Biochemist: The target is a bacterial DUF1653 domain-containing protein, with this sequence: MTETEARALATHRHYKGGLYRVIGVARHSETEEAMIVYEHLWPHERGLWVRPAAMFNETLADGTPRFAPLDIPL

The starting nanobody, numbered sequentially along its chain, is: QVQLVESGGGLVQAGASLRLSCAASGSLSGIIILYMGWYRQAPGKQRELVAAIPGGGDSTNYADSVKGRFTISRDRAKNMVYLQMNSLKPEDTAVYYCNFQYVKDWRLIGSWGQGTQVTVSS

This is the structural model for those sequences.
Amino acid sequence: MTETEARALATHRHYKGGLYRVIGVARHSETEEAMIVYEHLWPHERGLWVRPAAMFNETLADGTPRFAPLDIPL
Amino acid sequence: QVQLVESGGGLVQAGASLRLSCAASGSLSGIIILYMGWYRQAPGKQRELVAAIPGGGDSTNYADSVKGRFTISRDRAKNMVYLQMNSLKPEDTAVYYCNFQYVKDWRLIGSWGQGTQVTVSS
Repeated sequence: MTETEARALATHRHYKGGLYRVIGVARHSETEEAMIVYEHLWPHERGLWVRPAAMFNETLADGTPRFAPLDIPL
Repeated sequence: QVQLVESGGGLVQAGASLRLSCAASGSLSGIIILYMGWYRQAPGKQRELVAAIPGGGDSTNYADSVKGRFTISRDRAKNMVYLQMNSLKPEDTAVYYCNFQYVKDWRLIGSWGQGTQVTVSS
């Protein structure tokens, strides 16, 4: 999909520039940890990813958020 | 459920400052905050993100139009989020909404306040 199409769907931008959409939360079957389910939209191929909710919140050493929220709220 | 109440809006002259506050209350135990932030909506425009803080840190994200003028901060002990707005311009006129996006009981939940009006006259 194009960047313009992805921006119409994206909820977050990754610090390396990629556009992502958080689609929900799942429960890890063994640890019961809350897992953010999110989709890579652009650039390149789309795919589903999961990450612990605490790690999704992480900031880099320079203070940049790993995932920055965009205009579309969750 | 988390309840949010905004305050601090008003009518000011261009170049003035305002501080918005957002008080969070209710069922705060057992939540994982993904981010907290301020959105705004001017008449005839789409709601836009102004500033956000991720739940797990102190990093901040700002709309380009407010960088250098607005500062988001939080007080974890009081469950408050603030937006310091300096050097206000007529273009900043909007209803400002506080928003928390969080996980509770394996559900993703967004809570919004009622909004507070900011009007900047030339």

Structural biologist: Every structure and binding outcome here comes from prediction, and none has been measured.

Biochemist: In the binder's CDR2, A52 only grazes the target's P69. Tell me if A52->F compromises predicted binding.

Structural biologist: It doesn't; it greatly strengthens it, and this variant becomes the current lead. The ring rests against the target's P65, A68 and P69, probably covering a nonpolar patch that alanine is too short to fill. Nearby, the binder's G56 gains a backbone hydrogen bond to target N57, while the binder's N61 trades its hydrogen bond to target P69 for contact with P65.

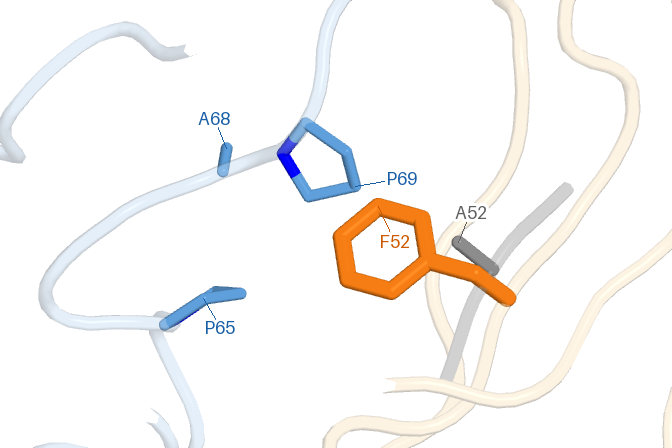
A52->F beside target P65, A68 and P69, with the old side chain gray, the new one orange and target residues blue. In every panel, a dashed line is a polar contact in that particular model; the discussion ignores those that don't recur across predictions.

Biochemist: Also in CDR2, G55 brushes the target's N57, and S59 lies against target G63, hydrogen bonding to its backbone. Is predicted binding better after G55->P/S59->D, or not?

Structural biologist: Not. It's much worse, and no reliable complex emerges. Proline restricts the backbone and aspartate adds a charge near a carbonyl, so either could be responsible.

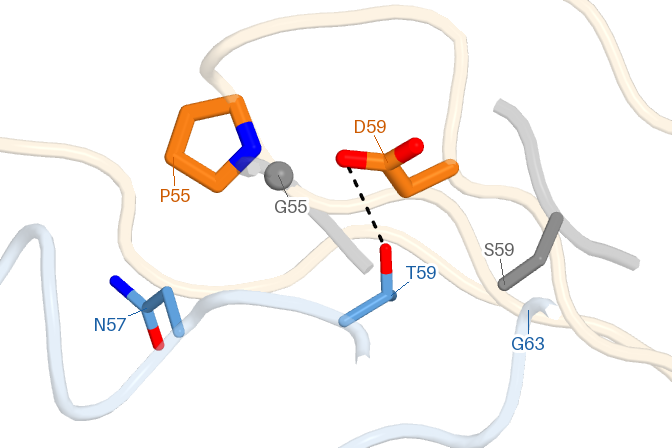
G55->P/S59->D with target N57, T59 and G63.

Biochemist: The current lead's F52 spans target P65, A68 and P69. Does F52->L leave predicted binding intact?

Structural biologist: No, it impairs it severely. Leucine touches target P69 and L70 but leaves P65 and A68, and the binder's framework Y39 loses its hydrogen bond to target L70. Hydrophobicity alone seems insufficient without the ring's breadth.

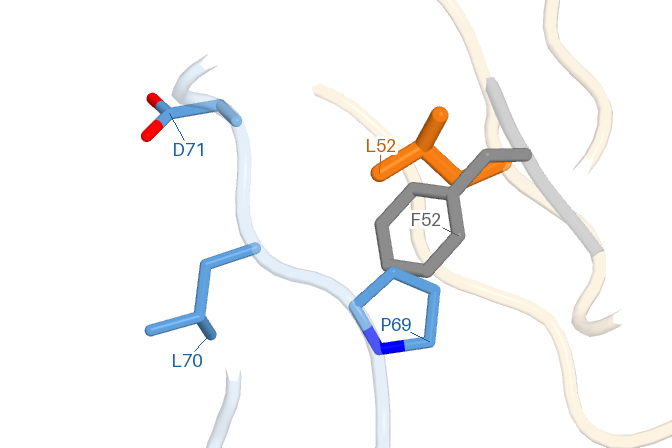
F52->L near target P69, L70 and D71, with the old binder laid onto the new pose.

Biochemist: In the current lead, CDR1's L34 touches target N57, which the binder's G55 just skims. Tell me if L34->I/G55->P compromises binding in the model.

Structural biologist: Yes, badly, and the binder has no dependable placement. Both variants containing P55 fare poorly, which casts suspicion on proline, but isoleucine's branching near the backbone could also interfere.

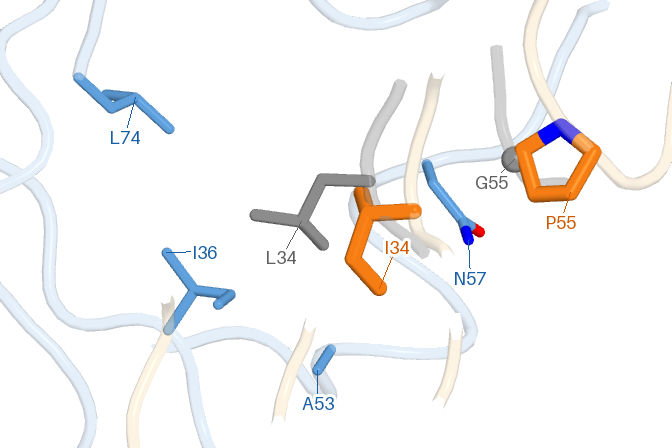
L34->I/G55->P laid onto the earlier design's pose, near target I36, A53, N57 and L74.

Biochemist: Over in CDR3, L108 leans on L74, the last residue of the target sequence. Is binding expected to be better after L108->E, or not?

Structural biologist: Not. It's far worse, with no trustworthy pose. A likely reason is that glutamate removes a leucine-to-leucine contact and brings a water-loving charge to a greasy surface.

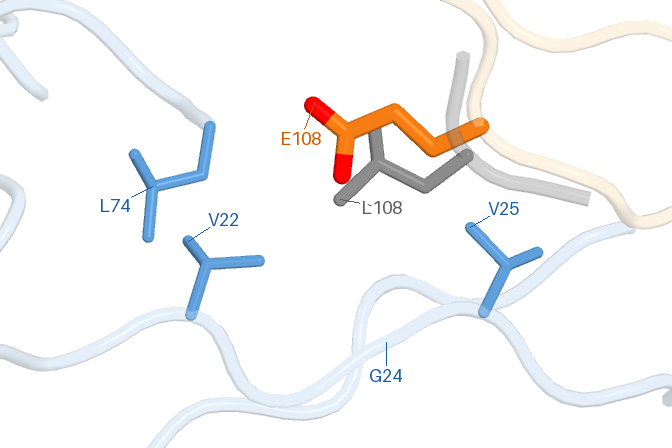
L108->E with target V22, G24, V25 and L74.

Biochemist: CDR1's Y35 sits against target P69, and the binder's G55 is at the edge of target N57. Does Y35->N/G55->F leave modelled binding intact?

Structural biologist: No, it damages it heavily, and the prediction can't settle on a complex. Losing the aromatic surface at 35 could hurt, as could adding bulk at 55; this pair doesn't separate them.

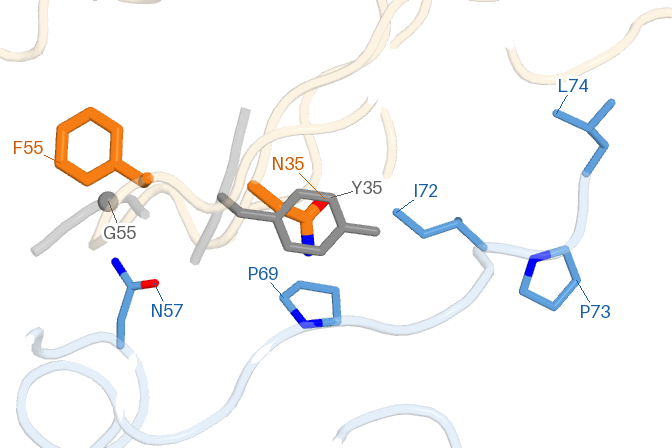
Y35->N/G55->F with target N57, P69 and L74.

Biochemist: I32, in CDR1, contacts A53 on a target helix. Tell me if I32->R compromises predicted binding.

Structural biologist: Yes, by a wide margin. Arginine reaches target A53 and A54, but the backbone hydrogen bond between binder G56 and target N57 disappears. Two alanine side chains offer nothing to pair with a charge, so a compact nonpolar residue probably suits this spot better.

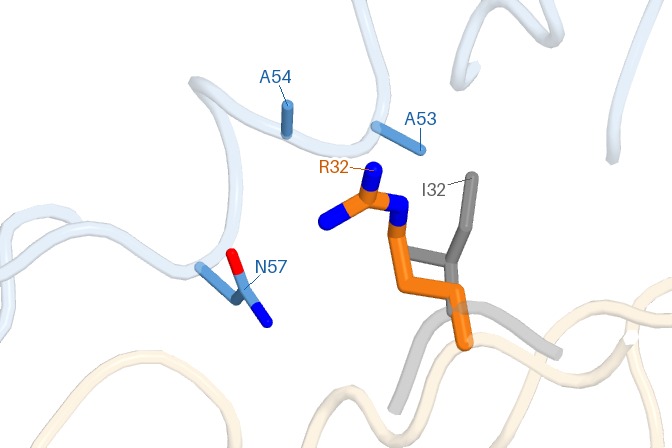
I32->R with target A53, A54 and N57.

Biochemist: CDR3's V103 meets V25 on a target strand. Is computed binding better after V103->E, or not?

Structural biologist: Not. It's much worse, even though glutamate keeps target V25 and adds A34, and the binder's L108 picks up target G24. These partners are nonpolar, so the cost of stripping water from a carboxylate likely outweighs the extra contact.

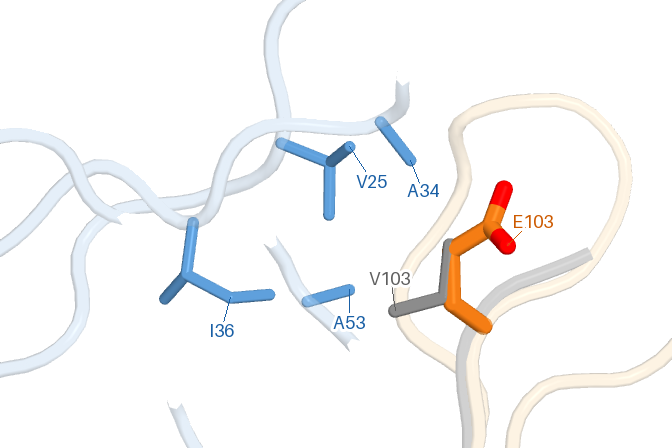
V103->E with target V25, A34, I36 and A53.

Biochemist: Back in CDR2, P54 rests on the target's T59. Does P54->N leave predicted binding intact?

Structural biologist: No, it impairs it. Asparagine hydrogen bonds to the backbone of target N57 and E58, but binder S59 no longer nestles against target G63, and binder N61 loses target P65. Proline may hold the loop in a shape that serves those neighbors.

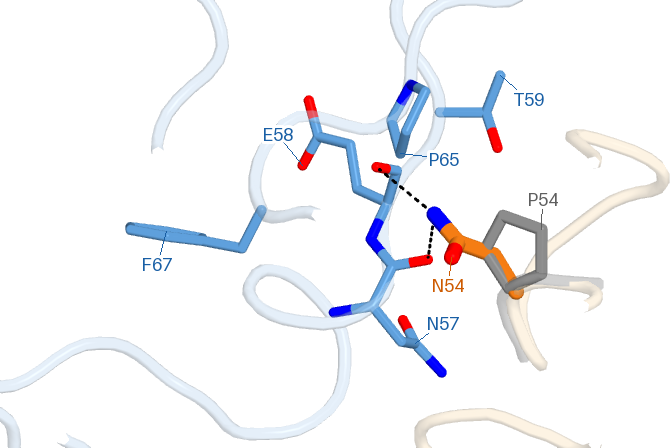
P54->N with target N57, E58, T59 and P65.

Biochemist: CDR2's G56 makes a backbone hydrogen bond with target N57, and CDR3's Q101 touches target L74. Tell me if G56->H/Q101->A compromises predicted binding.

Structural biologist: It doesn't; it strengthens it substantially, so the current lead now carries both substitutions along with F52. Histidine keeps the backbone bond and lies against target N57 and E58. Alanine still touches target L74, and the binder's Y35 now contacts that leucine and hydrogen bonds to its backbone. Histidine may add useful surface while alanine makes room for the tyrosine, but neither can be credited alone.

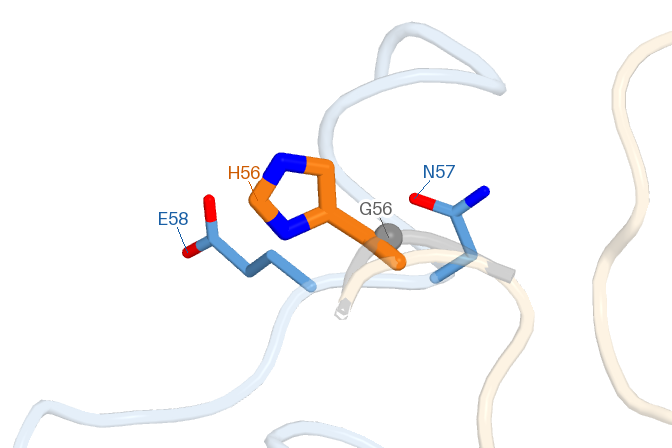
G56->H with target N57 and E58.

Biochemist: In CDR1, I33 hydrogen bonds through its backbone to target N57, while Y35 contacts target P69 and L74 and bonds to the latter's backbone. Is predicted binding better after I33->L/Y35->L, or not?

Structural biologist: Not. It's far worse. L33 preserves its backbone bond, but L35 retains only target P69. The binder's L34 also loses target I36, and its Y39 and H56 each lose a hydrogen bond. I suspect the missing tyrosine ring and hydroxyl, though the change at 33 may contribute.

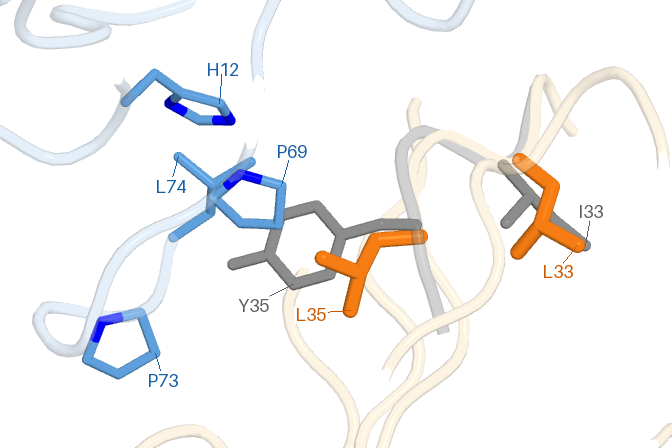
I33->L/Y35->L with target H12, P69, P73 and L74.

Biochemist: The current lead's L34 now sits against I36 on a target strand. Does L34->F leave binding intact in the prediction?

Structural biologist: No, it weakens it drastically, leaving no credible binding arrangement. Phenylalanine is still hydrophobic, so shape is the likelier problem: this space may fit leucine but not a wide, rigid ring.

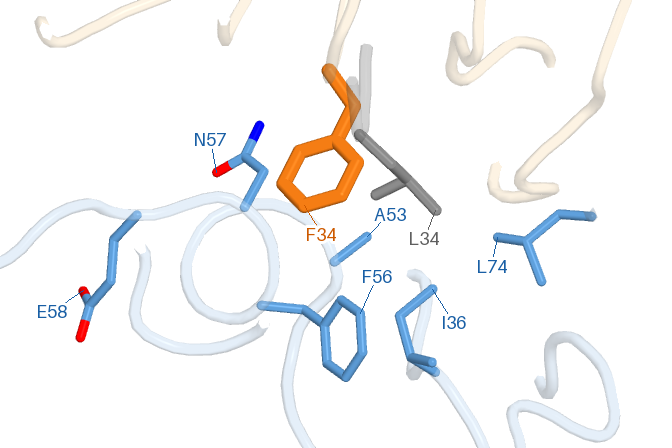
L34->F laid onto the earlier design's pose, near target I36, A53, F56 and N57.

Biochemist: The binder's P54 now touches both T59 and P65 of the target. Tell me if P54->G compromises modelled binding.

Structural biologist: Yes, severely. Glycine makes no lasting contact. Binder S59 shifts toward target T59 and P65, giving up its hydrogen bond to G63, and binder N61 loses target P65. As with asparagine, the neighbors are disturbed, suggesting that proline supplies loop shape as well as contact.

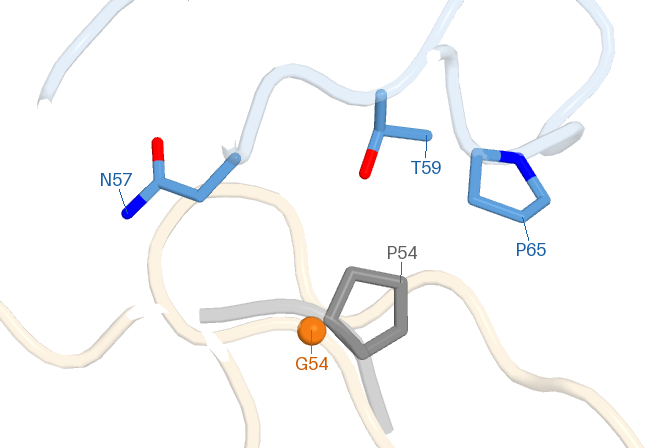
P54->G with target N57, T59 and P65.

Biochemist: The binder's G55 still makes only glancing contact with target N57. Is predicted binding better after G55->Y alone, or not?

Structural biologist: Not. It's much worse, and the binder can't be placed with confidence. This substitution stands alone, and it agrees with the paired variants carrying proline or phenylalanine here. The loop may need glycine's backbone freedom, or lack room for a side chain.

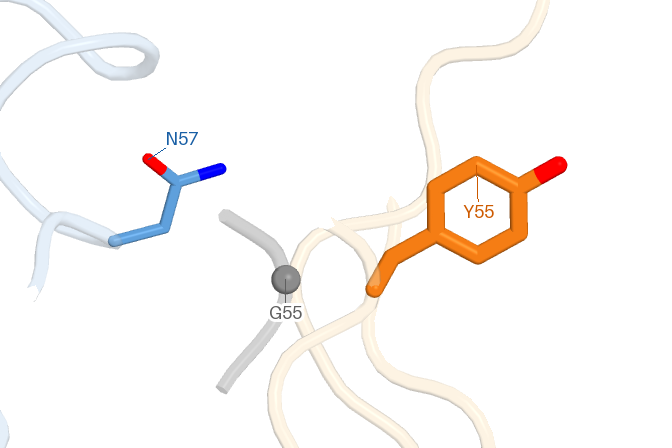
G55->Y laid onto the earlier design's pose, near target N57.

Biochemist: CDR3's A101 touches target L74. Does A101->I leave predicted binding intact?

Structural biologist: No, it impairs it sharply. Isoleucine still touches that leucine, but the binder's Y35 loses both its contact and its hydrogen bond there, turning to target H12 and the backbone of F67. Binder L34 moves from target I36 to N57. Bulk at 101 probably crowds the tyrosine, which fits its gaining L74 in the variant where glutamine gives way to alanine.

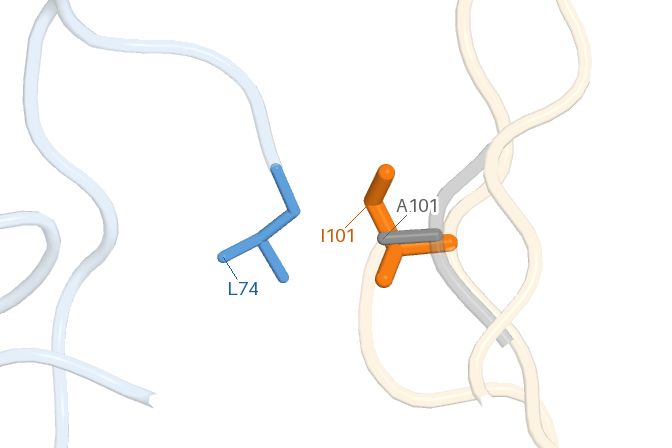
A101->I with target L74.

Biochemist: With H56 and A101 in place, the binder's F52 still covers target P65, A68 and P69. Tell me if F52->L compromises predicted binding in this setting.

Structural biologist: Yes, greatly, and this time no convincing pose forms. The gains elsewhere apparently can't make up for the ring.

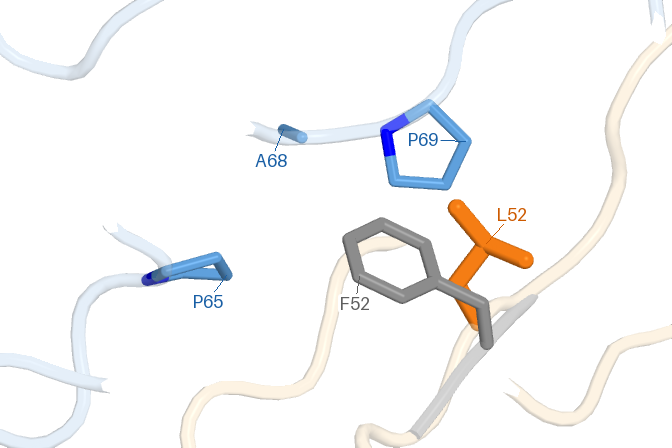
F52->L laid onto the earlier design's pose, near target P65, A68 and P69.

Biochemist: F52->A restores the starting residue opposite those same three target residues. Is predicted binding better afterward, or not?

Structural biologist: Not. It's far worse, with the binder's position uncertain. That fits a patch needing a broad side chain, though the contacts don't explain why the starting design finds a pose with alanine and this variant doesn't.

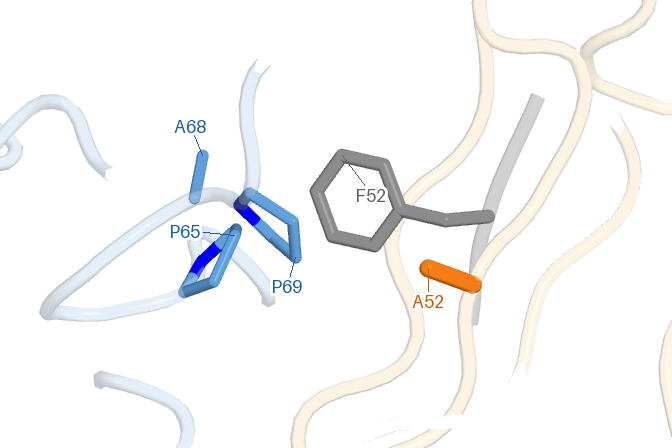
F52->A with target P65, A68 and P69.

Biochemist: Which design comes out best overall?

Structural biologist: The current lead, carrying A52->F/G56->H/Q101->A. It is predicted to bind far better than the start, with a confidently modelled interface. Its sequence is: QVQLVESGGGLVQAGASLRLSCAASGSLSGIIILYMGWYRQAPGKQRELVAFIPGHGDSTNYADSVKGRFTISRDRAKNMVYLQMNSLKPEDTAVYYCNFAYVKDWRLIGSWGQGTQVTVSS

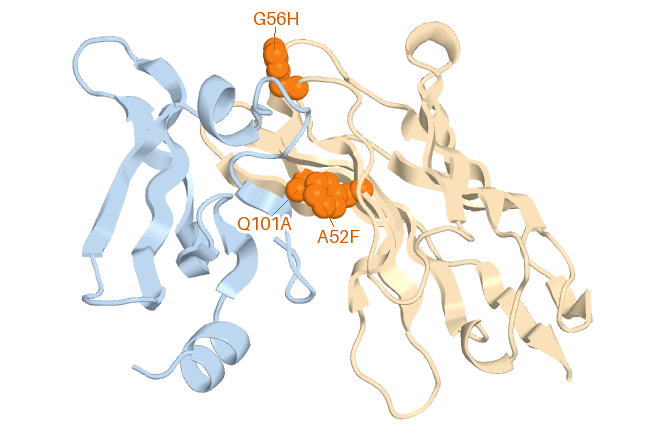
The whole final complex, with the target pale blue, the binder pale orange and side chains that differ from the start as orange spheres.

Biochemist: So what does this target want from a binder?

Structural biologist: The predictions favor nonpolar side chains of the right shape, supported by hydrogen bonds to the target's backbone. The clearest case is an aromatic ring at binder position 52, over target P65, A68 and P69. Around target L74, they favor the binder's L108 and Y35, with a small residue at 101, although Y35 is never changed alone. The binder's I32, L34 and V103 suit the target's A53, I36 and V25, respectively.

In CDR2, they favor keeping P54 and G55, with H56 beside target N57 and E58, though histidine's benefit is seen only together with A101. The binder's framework Y39, L49 and W112 hold the target's stretch from P69 to P73, and its W106 contacts target R27, E32 and A34, but no variant probes those positions.

The predictions argue against charges at binder positions 32, 103 and 108, extra bulk at 34, 55 and 101, a smaller side chain at 52, and giving up the proline at 54. A new contact or hydrogen bond can still accompany worse predicted binding, so each substitution has to be judged by what its neighbors keep as well.